The target, an allene oxide cyclase barrel-like domain-containing protein from Flavobacteriaceae: MKTKTTLLVAIIAVLFSCSPEHNESNMDSLVLDREGETSGDPVTLYQTDLMAGQNILMGYVRVDLVNGEIVVTYQSDGDWVIEETHLFIGELNQLPTNNGGNPKIGQFPYIGTHPAGTTTVAYTGQSMLTGQCVYVAAHAVVTNTISGQSETAWGAGVPIGGNSWAMMFEVCN

The starting binder, a nanobody numbered sequentially along its chain: QVQLVESGGGLVQAGGSLRLSCAASGFTTSPAQMYWYRQAPGKEREWVAAIVAVFGITEYADSVKGRFTISRDNAKNTVYLQMNSLKPEDTAVYYCYVIQPGEYWGQGTQVTVSA

Structure prediction before any mutation:
């Protein structure tokens, strides 16, 4: 297997949203400046439960906008650790699935194997303009530190399809 | 092109301190999470600390909790590892690491702690 080289990159929309500085230079003292992006602080767009083994709430998946870029965060509770993540962010028609409609998580763009004891994992995705929406399919492999139970986990949403319980959710700016 | 460049390593006596830096450049989007790993001679590379940079959330390996602090400056282009109360067991090459898509490693900086 070749897992070192992560797969890429699904640059889907070529819609580069540069932050066009709409600078109205107004010589009166009403020069309001700058608009553009000023916000460094995160703005939460969506949050959903992170479910292990279909029925166990073990944390959450949160989606924030930070300087115009989407940031997806997995957060476990204190009894569960996150060992692997496979994350898709994009248009529904780009979600990798097999002919039966089951997600092909090995082809998701964001794949990580995480240090022992990890409880928080975050990825920066693409820029999102106001009014844009994407789907997120957030998969993880998780282990309960008390029982040793290992499970597949998904951010809760609507079924992806096929024979699996895999889920996705839509997030709009 | 993406680069991660560590600096700040050196020779220090046990009980001393060092501050490592990792400068990240060339990424098209800001990495959400950055890590420090280390590798001692003859051992496997092991995780040391992680930060979710935008939220300042930190995690540490048990062997360094209370002694090491990972942080980020306001410009968000450099991550630090403050290492206090150093022990000879902390002797290793220290690496900065990012996943975004793809895995990126720095070249490493040597830390040597003498008894």
């Amino acid at each position: 297997m070749k897992t070192k080289t992560t797969l890429l990159v699904a640059i889907i929309a070529v819609l580069f949203s540069c932050s066009p500085e709409h600078n109205e230079s107004n010589m009166d003292s009403l020069v309001l400046d700058r608009e553009g992006e000023t916000s460094g602080d995160p703005v939460t767009l969506y949050q959903t439960d992170l479910m292990a083994g279909q029925n166990i709430l073990m944390g959450y998946v949160r989606v924030d906008l930070v300087n115009g870029e989407i940031v997806v965060t997995y957060q476990s509770d204190g009894d569960w650790v996150i060992e692997e993540t496979h994350l898709f962010i994009g248009e529904l028609n780009q979600l990798p699935t097999n002919n039966g409609g089951n997600p092909k998580i090995g082809q998701f763009p964001y794949i990580g194997t995480h240090p022992a004891g990890t409880t928080t994992v975050a990825y920066t995705g693409q820029s999102m303009l106001t009014g844009q929406c994407v789907y997120v399919a957030a998969h993880a492999v998780v282990t309960n530190t008390i029982s040793g139970q290992s499970e597949t986990a998904w951010g809760a949403g609507v079924p992806i399809g096929g024979n699996s319980w895999a889920m996705m959710f839509e997030v709009c700016n | 092109q993406v680069q991660l460049v560590e600096s700040g390593g050196g020779l220090v006596q046990a009980g001393g301190s060092l501050r490592l830096s990792c400068a990240a450049s060339g990424f098209t989007t800001s990495p959400a999470q950055m890590y420090w790993y280390r590798q001692a001679p003859g051992k496997e590379r092991e995780w040391v600390a992680a930060i979710v940079a935008v939220f300042g959330i930190t995690e540490y390996a048990d062997s360094v909790k209370g002694r090491f602090t990972i942080s980020r400056d306001n410009a968000k282009n450099t991550v630090y590892l403050q290492m206090n109360s150093l022990k000879p067991e902390d002797t290793a090459v220290y690496y900065c690491y990012v996943i975004q898509p793809g895995e990126y490693w720095g070249q490493g900086t040597q830390v040597t702690v003498s008894a």

The site lay on target strands and loops, chiefly from Tyr110 to Thr124, with a flank formed by Pro42, Asp64, Val66 and Glu69. All structures and binding outcomes here were computed, not measured. Each step made replacements in the parent, the best design so far.

## Step 1: Position 100

The replacement was glutamine 100 to histidine in CDR3. Gln100 had rested against target Thr124 and hydrogen-bonded to its backbone. For predicted binding, the replacement was harmful. His100 only grazed Thr124, the pose shifted, and some CDR1 contacts disappeared. The rigid ring probably could not reproduce the amide's hydrogen bond.

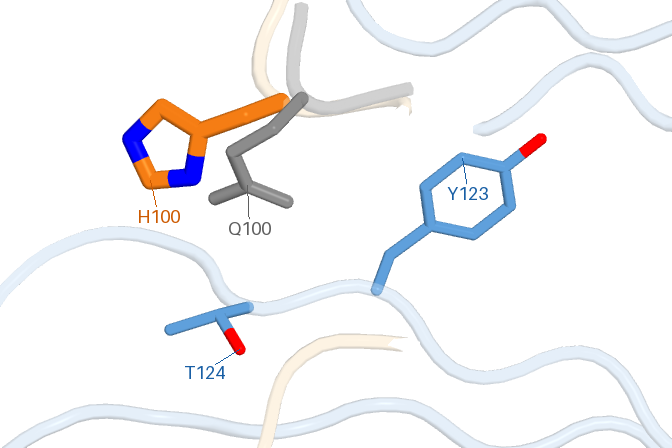
Glutamine 100 to histidine near target Tyr123 and Thr124, with the old side chain gray, the new orange and target residues blue. Each close-up shows one of several predicted models, with close polar atoms joined by dashes; the text counts only contacts that most of the models share.

## Step 2: Positions 28, 35 and 55

Threonine 28 to isoleucine and tyrosine 35 to phenylalanine in CDR1 accompanied phenylalanine 55 to glutamine in CDR2. The old residues had, respectively, brushed target Glu69, met Pro115, and covered Pro42 and Asp64. The computed call was strongly unfavorable. No reliable pose emerged, and no single replacement could be blamed.

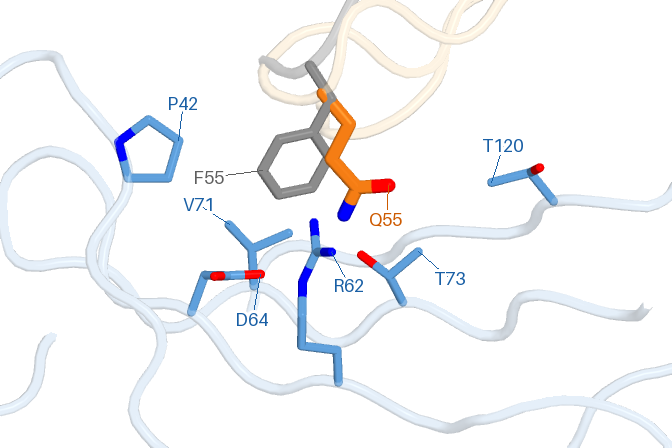
Phenylalanine 55 to glutamine, overlaid on the parent's pose near target Pro42 and Asp64.

## Step 3: Position 55

Phenylalanine 55 to tyrosine added a hydroxyl to the ring beside target Pro42 and Asp64. The variant showed essentially unchanged predicted binding. Tyr55 contacted Pro42 and Thr73 and hydrogen-bonded to Asp64. Losses elsewhere, including binder Glu59's hydrogen bonds to target Thr119, may have offset this.

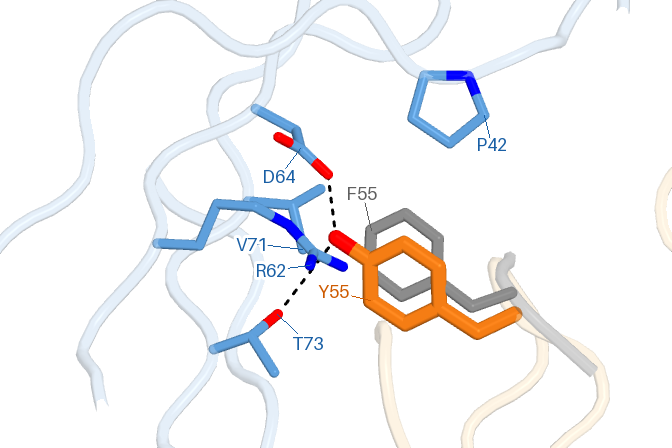
Phenylalanine 55 to tyrosine near target Pro42, Asp64 and Thr73.

## Step 4: Positions 59 and 103

Glutamate 59 to aspartate in CDR2 came with glutamate 103 to valine in CDR3. Glu59 had hydrogen-bonded to target Thr119, while Glu103 had no lasting partner. Modelled binding deteriorated sharply. In a shifted pose, Asp59 formed a salt bridge with target Lys2, and Val103 skimmed Ile111. The shorter acid perhaps could not reach Thr119, although its effect was not isolated.

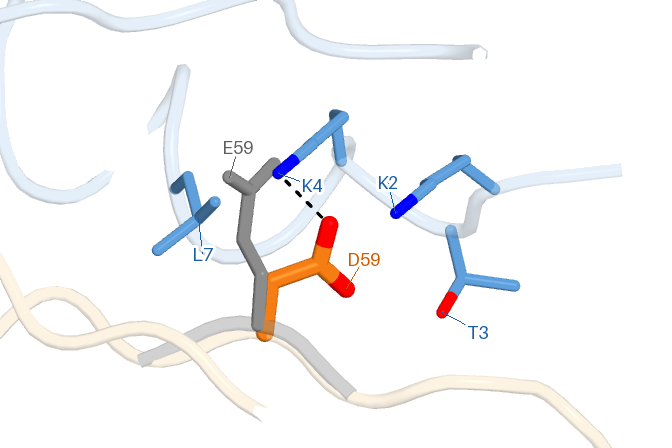
Glutamate 59 to aspartate near target Lys2, with the parent overlaid on the new pose.

## Step 5: Position 33

Glutamine 33 to methionine removed a CDR1 amide that had hydrogen-bonded to the backbone of target Thr120 and Ala122. In summary, the prediction was a neutral change. Met33 lay against Val121 and Ala122, so nonpolar packing apparently compensated for the lost bonds.

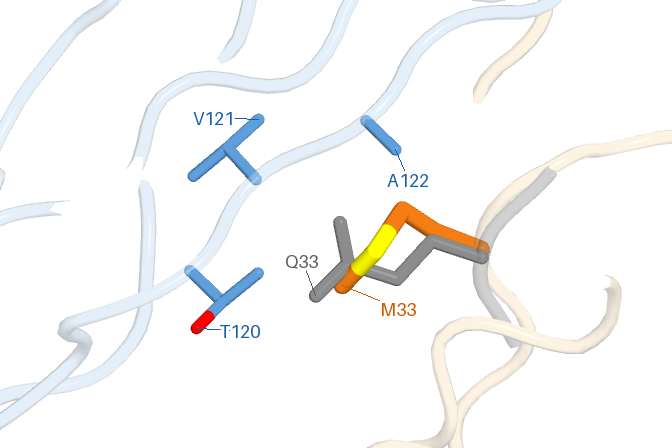
Glutamine 33 to methionine near target Thr120, Val121 and Ala122.

## Step 6: Positions 101 and 103

CDR3 received proline 101 to valine and glutamate 103 to histidine. Only Pro101 had held a steady contact, with target Tyr110. For predicted binding, the pair was inconsequential. Val101 kept that contact, and His103 hydrogen-bonded to the backbone of target Ile111. The pose shifted and shed some CDR1 contacts, possibly cancelling any gain.

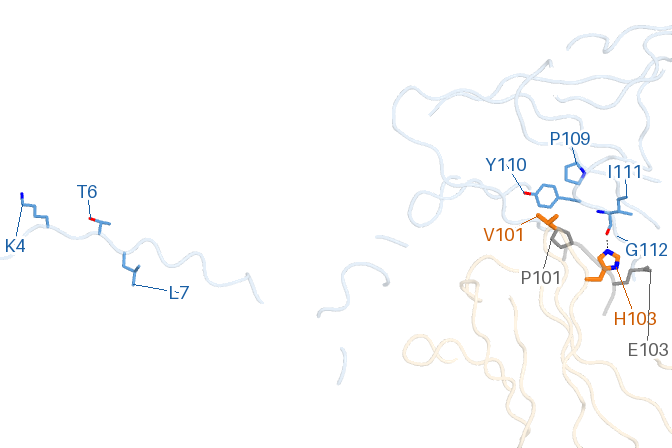
Proline 101 to valine and glutamate 103 to histidine near target Tyr110 and Ile111.

## Step 7: Position 55

Phenylalanine 55 to proline removed the aromatic ring from beside target Pro42 and Asp64. Evaluated for predicted binding, it was strongly unfavorable, and no dependable pose was found. Since tyrosine had been tolerated, lost aromatic packing or proline's constraint on the CDR2 backbone was a likely cause.

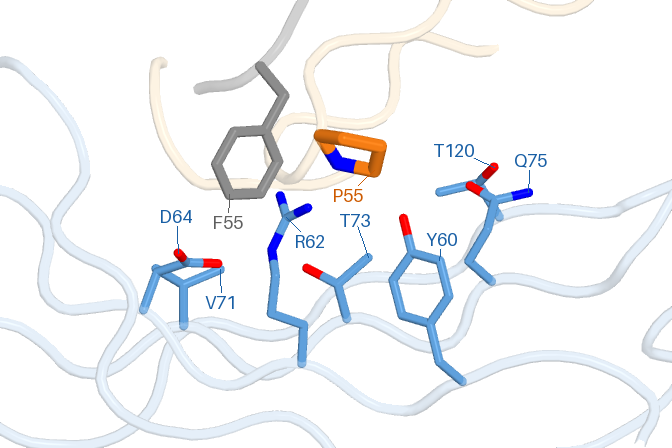
Phenylalanine 55 to proline, overlaid on the parent's pose near target Arg62, Asp64 and Thr73.

## Step 8: Position 99

Isoleucine 99 to leucine altered a CDR3 residue resting on target Tyr123. The variant showed better predicted binding and became the parent. Leu99 kept Tyr123 and also reached Gly112, while binder Ser30 gained a hydrogen bond to target Glu69. Moving the branch point outward probably suited the space beside glycine, which has no side chain.

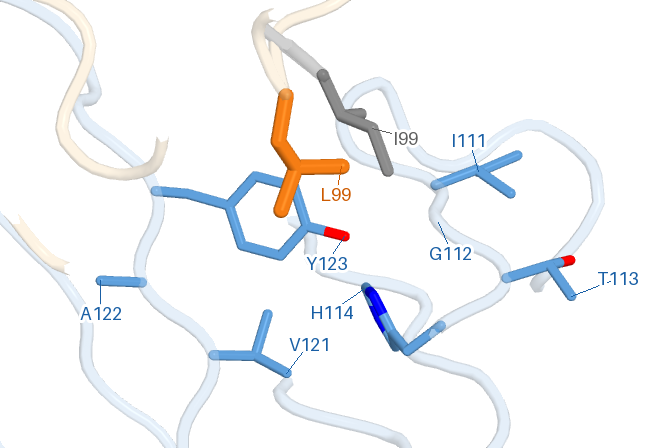
Isoleucine 99 to leucine near target Gly112 and Tyr123.

## Step 9: Positions 30 and 59

Serine 30 to glutamate in CDR1 was paired with glutamate 59 to isoleucine. Ser30 had hydrogen-bonded to target Glu69 and Thr124, and Glu59 to Thr119 while touching Thr118. Predicted binding deteriorated greatly, leaving no trustworthy pose. Charge repulsion near Glu69, isoleucine's lack of a polar side chain, or both could have been responsible.

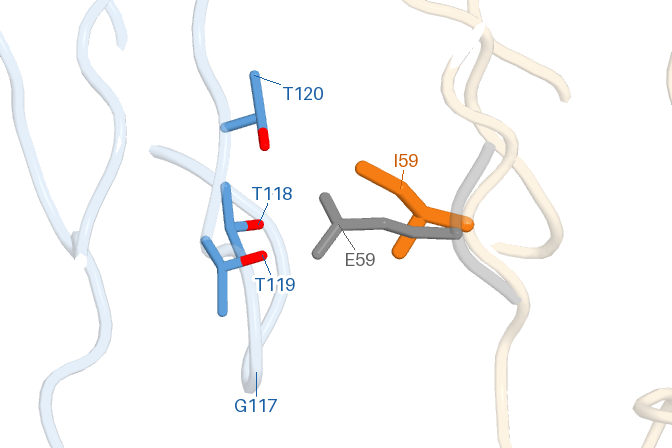
Glutamate 59 to isoleucine, overlaid on the parent's pose near target Thr118 and Thr119.

## Step 10: Positions 33, 99 and 100

The replacements were glutamine 33 to valine, leucine 99 to histidine and glutamine 100 to threonine. Gln33 had bonded to the target backbone at Thr120 and Ala122, Leu99 had met Gly112 and Tyr123, and Gln100 by now only brushed Tyr110 and Thr124. The computed result was a large setback. The binder could not be placed with confidence, so contacts offered no explanation.

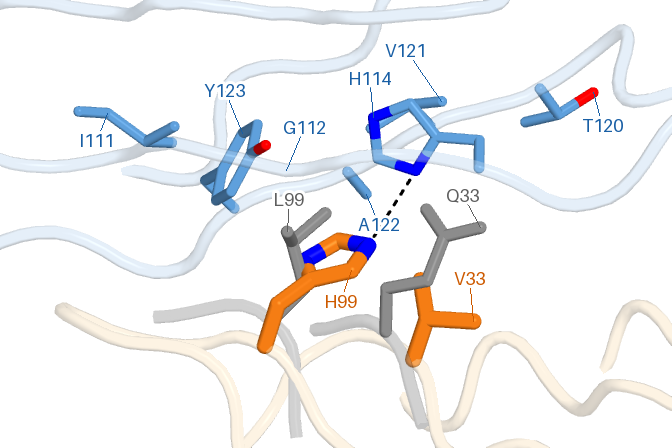
Leucine 99 to histidine and glutamine 33 to valine near target Gly112, Ala122 and Tyr123.

## Step 11: Position 29

Threonine 29 to glycine removed a CDR1 side chain lying against target Glu69 and Thr124. For modelled binding, this was inconsequential. Gly29 scarcely reached either, and binder Ser30 lost a hydrogen bond to Glu69, while binder Val54 gained contact with target Pro42. The threonine therefore seemed dispensable.

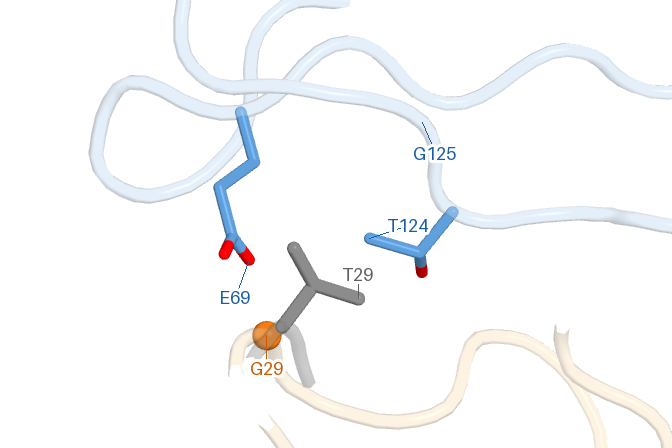
Threonine 29 to glycine near target Glu69, Thr124 and Gly125.

## Step 12: Position 32

Alanine 32 to serine added a hydroxyl in CDR1. Ala32 had nestled against target Ala122 and Tyr123, with a backbone hydrogen bond to Thr124. The computed call was neutral. Ser32 preserved these contacts and added a bond to Thr124, which perhaps only repaid the cost of taking the hydroxyl out of water.

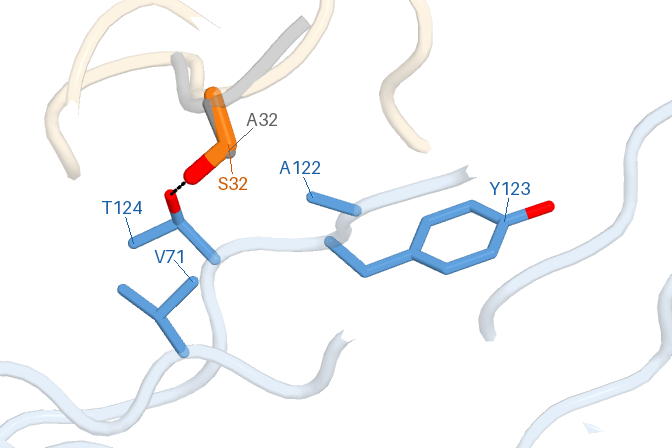
Alanine 32 to serine near target Ala122, Tyr123 and Thr124.

## Step 13: Positions 28 and 32

Threonine 28 to histidine came with alanine 32 to arginine. Thr28 had grazed target Glu69, and Ala32 had sat along Ala122 to Thr124. The variant showed poorer predicted binding. His28 remained marginal. Arg32 formed a salt bridge with Glu69, bonded to Thr124 and met Val66 and Val71, but gave up alanine's strand packing and backbone bond. That trade may have been costly, though neither replacement was tested alone.

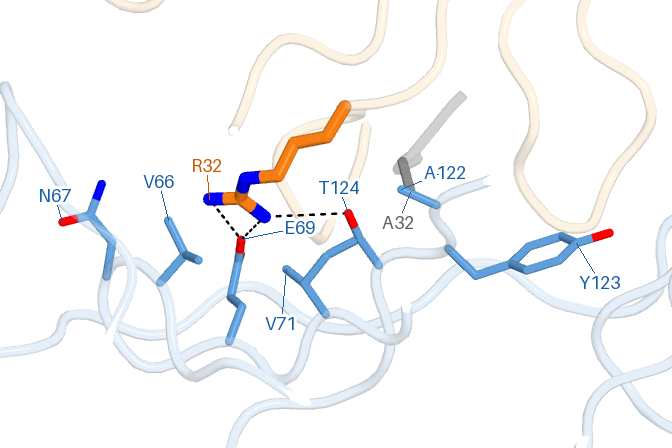
Alanine 32 to arginine near target Val66, Glu69, Val71 and Thr124.

## Step 14: Position 31

Proline 31 to aspartate changed a CDR1 residue in only faint contact with target Thr124. Predicted binding deteriorated severely, with no credible pose. So slight a contact could hardly explain this. Proline may have held the loop in shape, or the new charge may have been repelled by target Glu69.

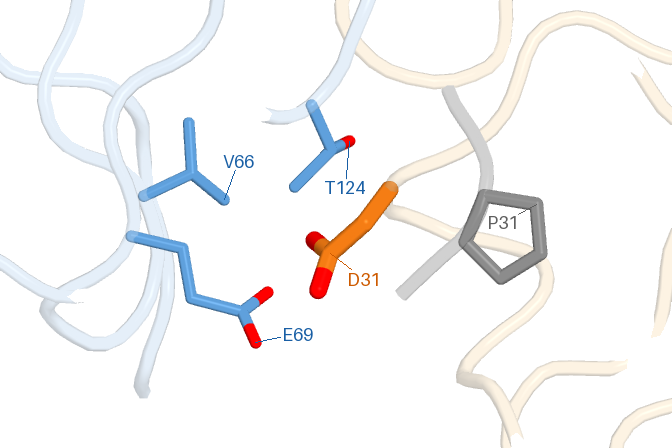
Proline 31 to aspartate, overlaid on the parent's pose near target Glu69 and Thr124.

## Step 15: Positions 29 and 53

Threonine 29 to glycine returned, with alanine 53 to valine in CDR2. Thr29 had leaned on target Glu69 and Thr124, whereas Ala53 had no persistent contact. In summary, the prediction was an improvement, and this variant became the parent. Gly29 only skimmed those residues, and Val53 found no steady partner. Glycine alone had been neutral, which pointed to valine. The contacts did not explain the gain, but valine may have steadied CDR2.

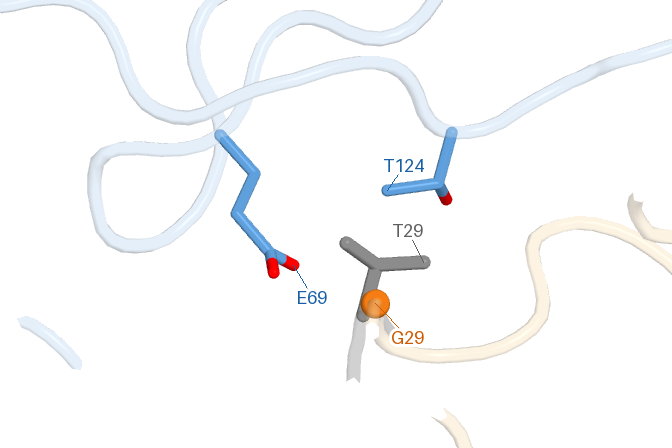
Threonine 29 to glycine near target Glu69 and Thr124, with the previous parent overlaid on the new pose.

## Step 16: Positions 29, 99 and 101

Glycine 29 to threonine was combined with leucine 99 to arginine and proline 101 to alanine. Gly29 had brushed target Glu69 and Thr124, Leu99 had contacted Gly112 and Tyr123, and Pro101 had rested on Tyr110. For predicted binding, the combination was beneficial, and it was kept. Thr29 regained its packing, Arg99 retained Gly112 but not Tyr123, and Ala101 stayed on Tyr110. These contacts did not clearly explain the gain, and no replacement could take sole credit.

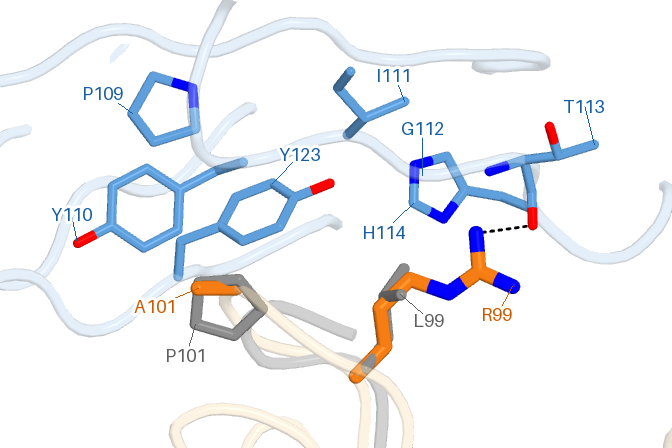
Leucine 99 to arginine and proline 101 to alanine near target Tyr110, Gly112 and Tyr123.

## The resulting design

The best design came from step 16 and had far better predicted binding than the start, from which it differed by Val53, Arg99 and Ala101: QVQLVESGGGLVQAGGSLRLSCAASGFTTSPAQMYWYRQAPGKEREWVAAIVVVFGITEYADSVKGRFTISRDNAKNTVYLQMNSLKPEDTAVYYCYVRQAGEYWGQGTQVTVSA

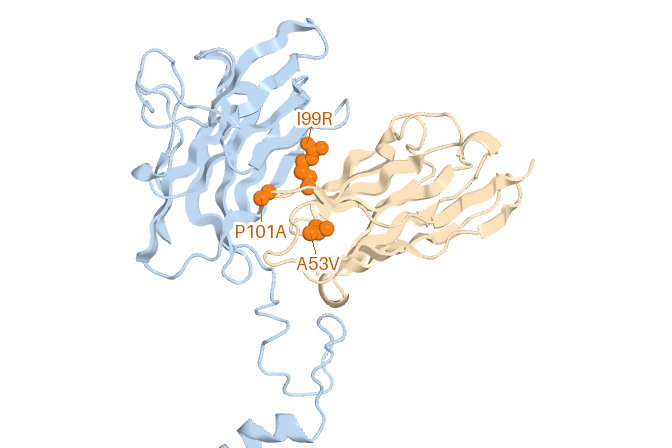
The final complex, with the target pale blue, the binder pale orange and side chains differing from the start as orange spheres.

## What the predictions favored

The predictions favored a binder lying closely along target Thr118 to Thr124. This took a small residue at binder position 32 (alanine or serine), glutamine or methionine at 33, and apparently the long acid Glu59. Binder Ser30 hydrogen-bonded to target Glu69, and an aromatic ring at 55 covered Pro42 and Asp64. Binder Tyr35 and Trp47 met target Pro115, while Val52, Val54 and Ile57 of CDR2 supplied nonpolar packing, though none of these was varied alone.

In CDR3, the favored residues at 99 reached target Gly112: leucine as a single replacement, arginine in combination. Proline, valine and alanine at 101 all maintained contact with target Tyr110. Valine at 53 appeared to help indirectly.

The predictions argued against proline at 55, aspartate in place of Pro31 and histidine at 100. Glutamate at 30, arginine at 32, glutamine at 55 and replacements of Glu59 were also suspect, but appeared only in combinations. An added hydrogen bond or salt bridge did not ensure better predicted binding, especially when existing contacts were lost.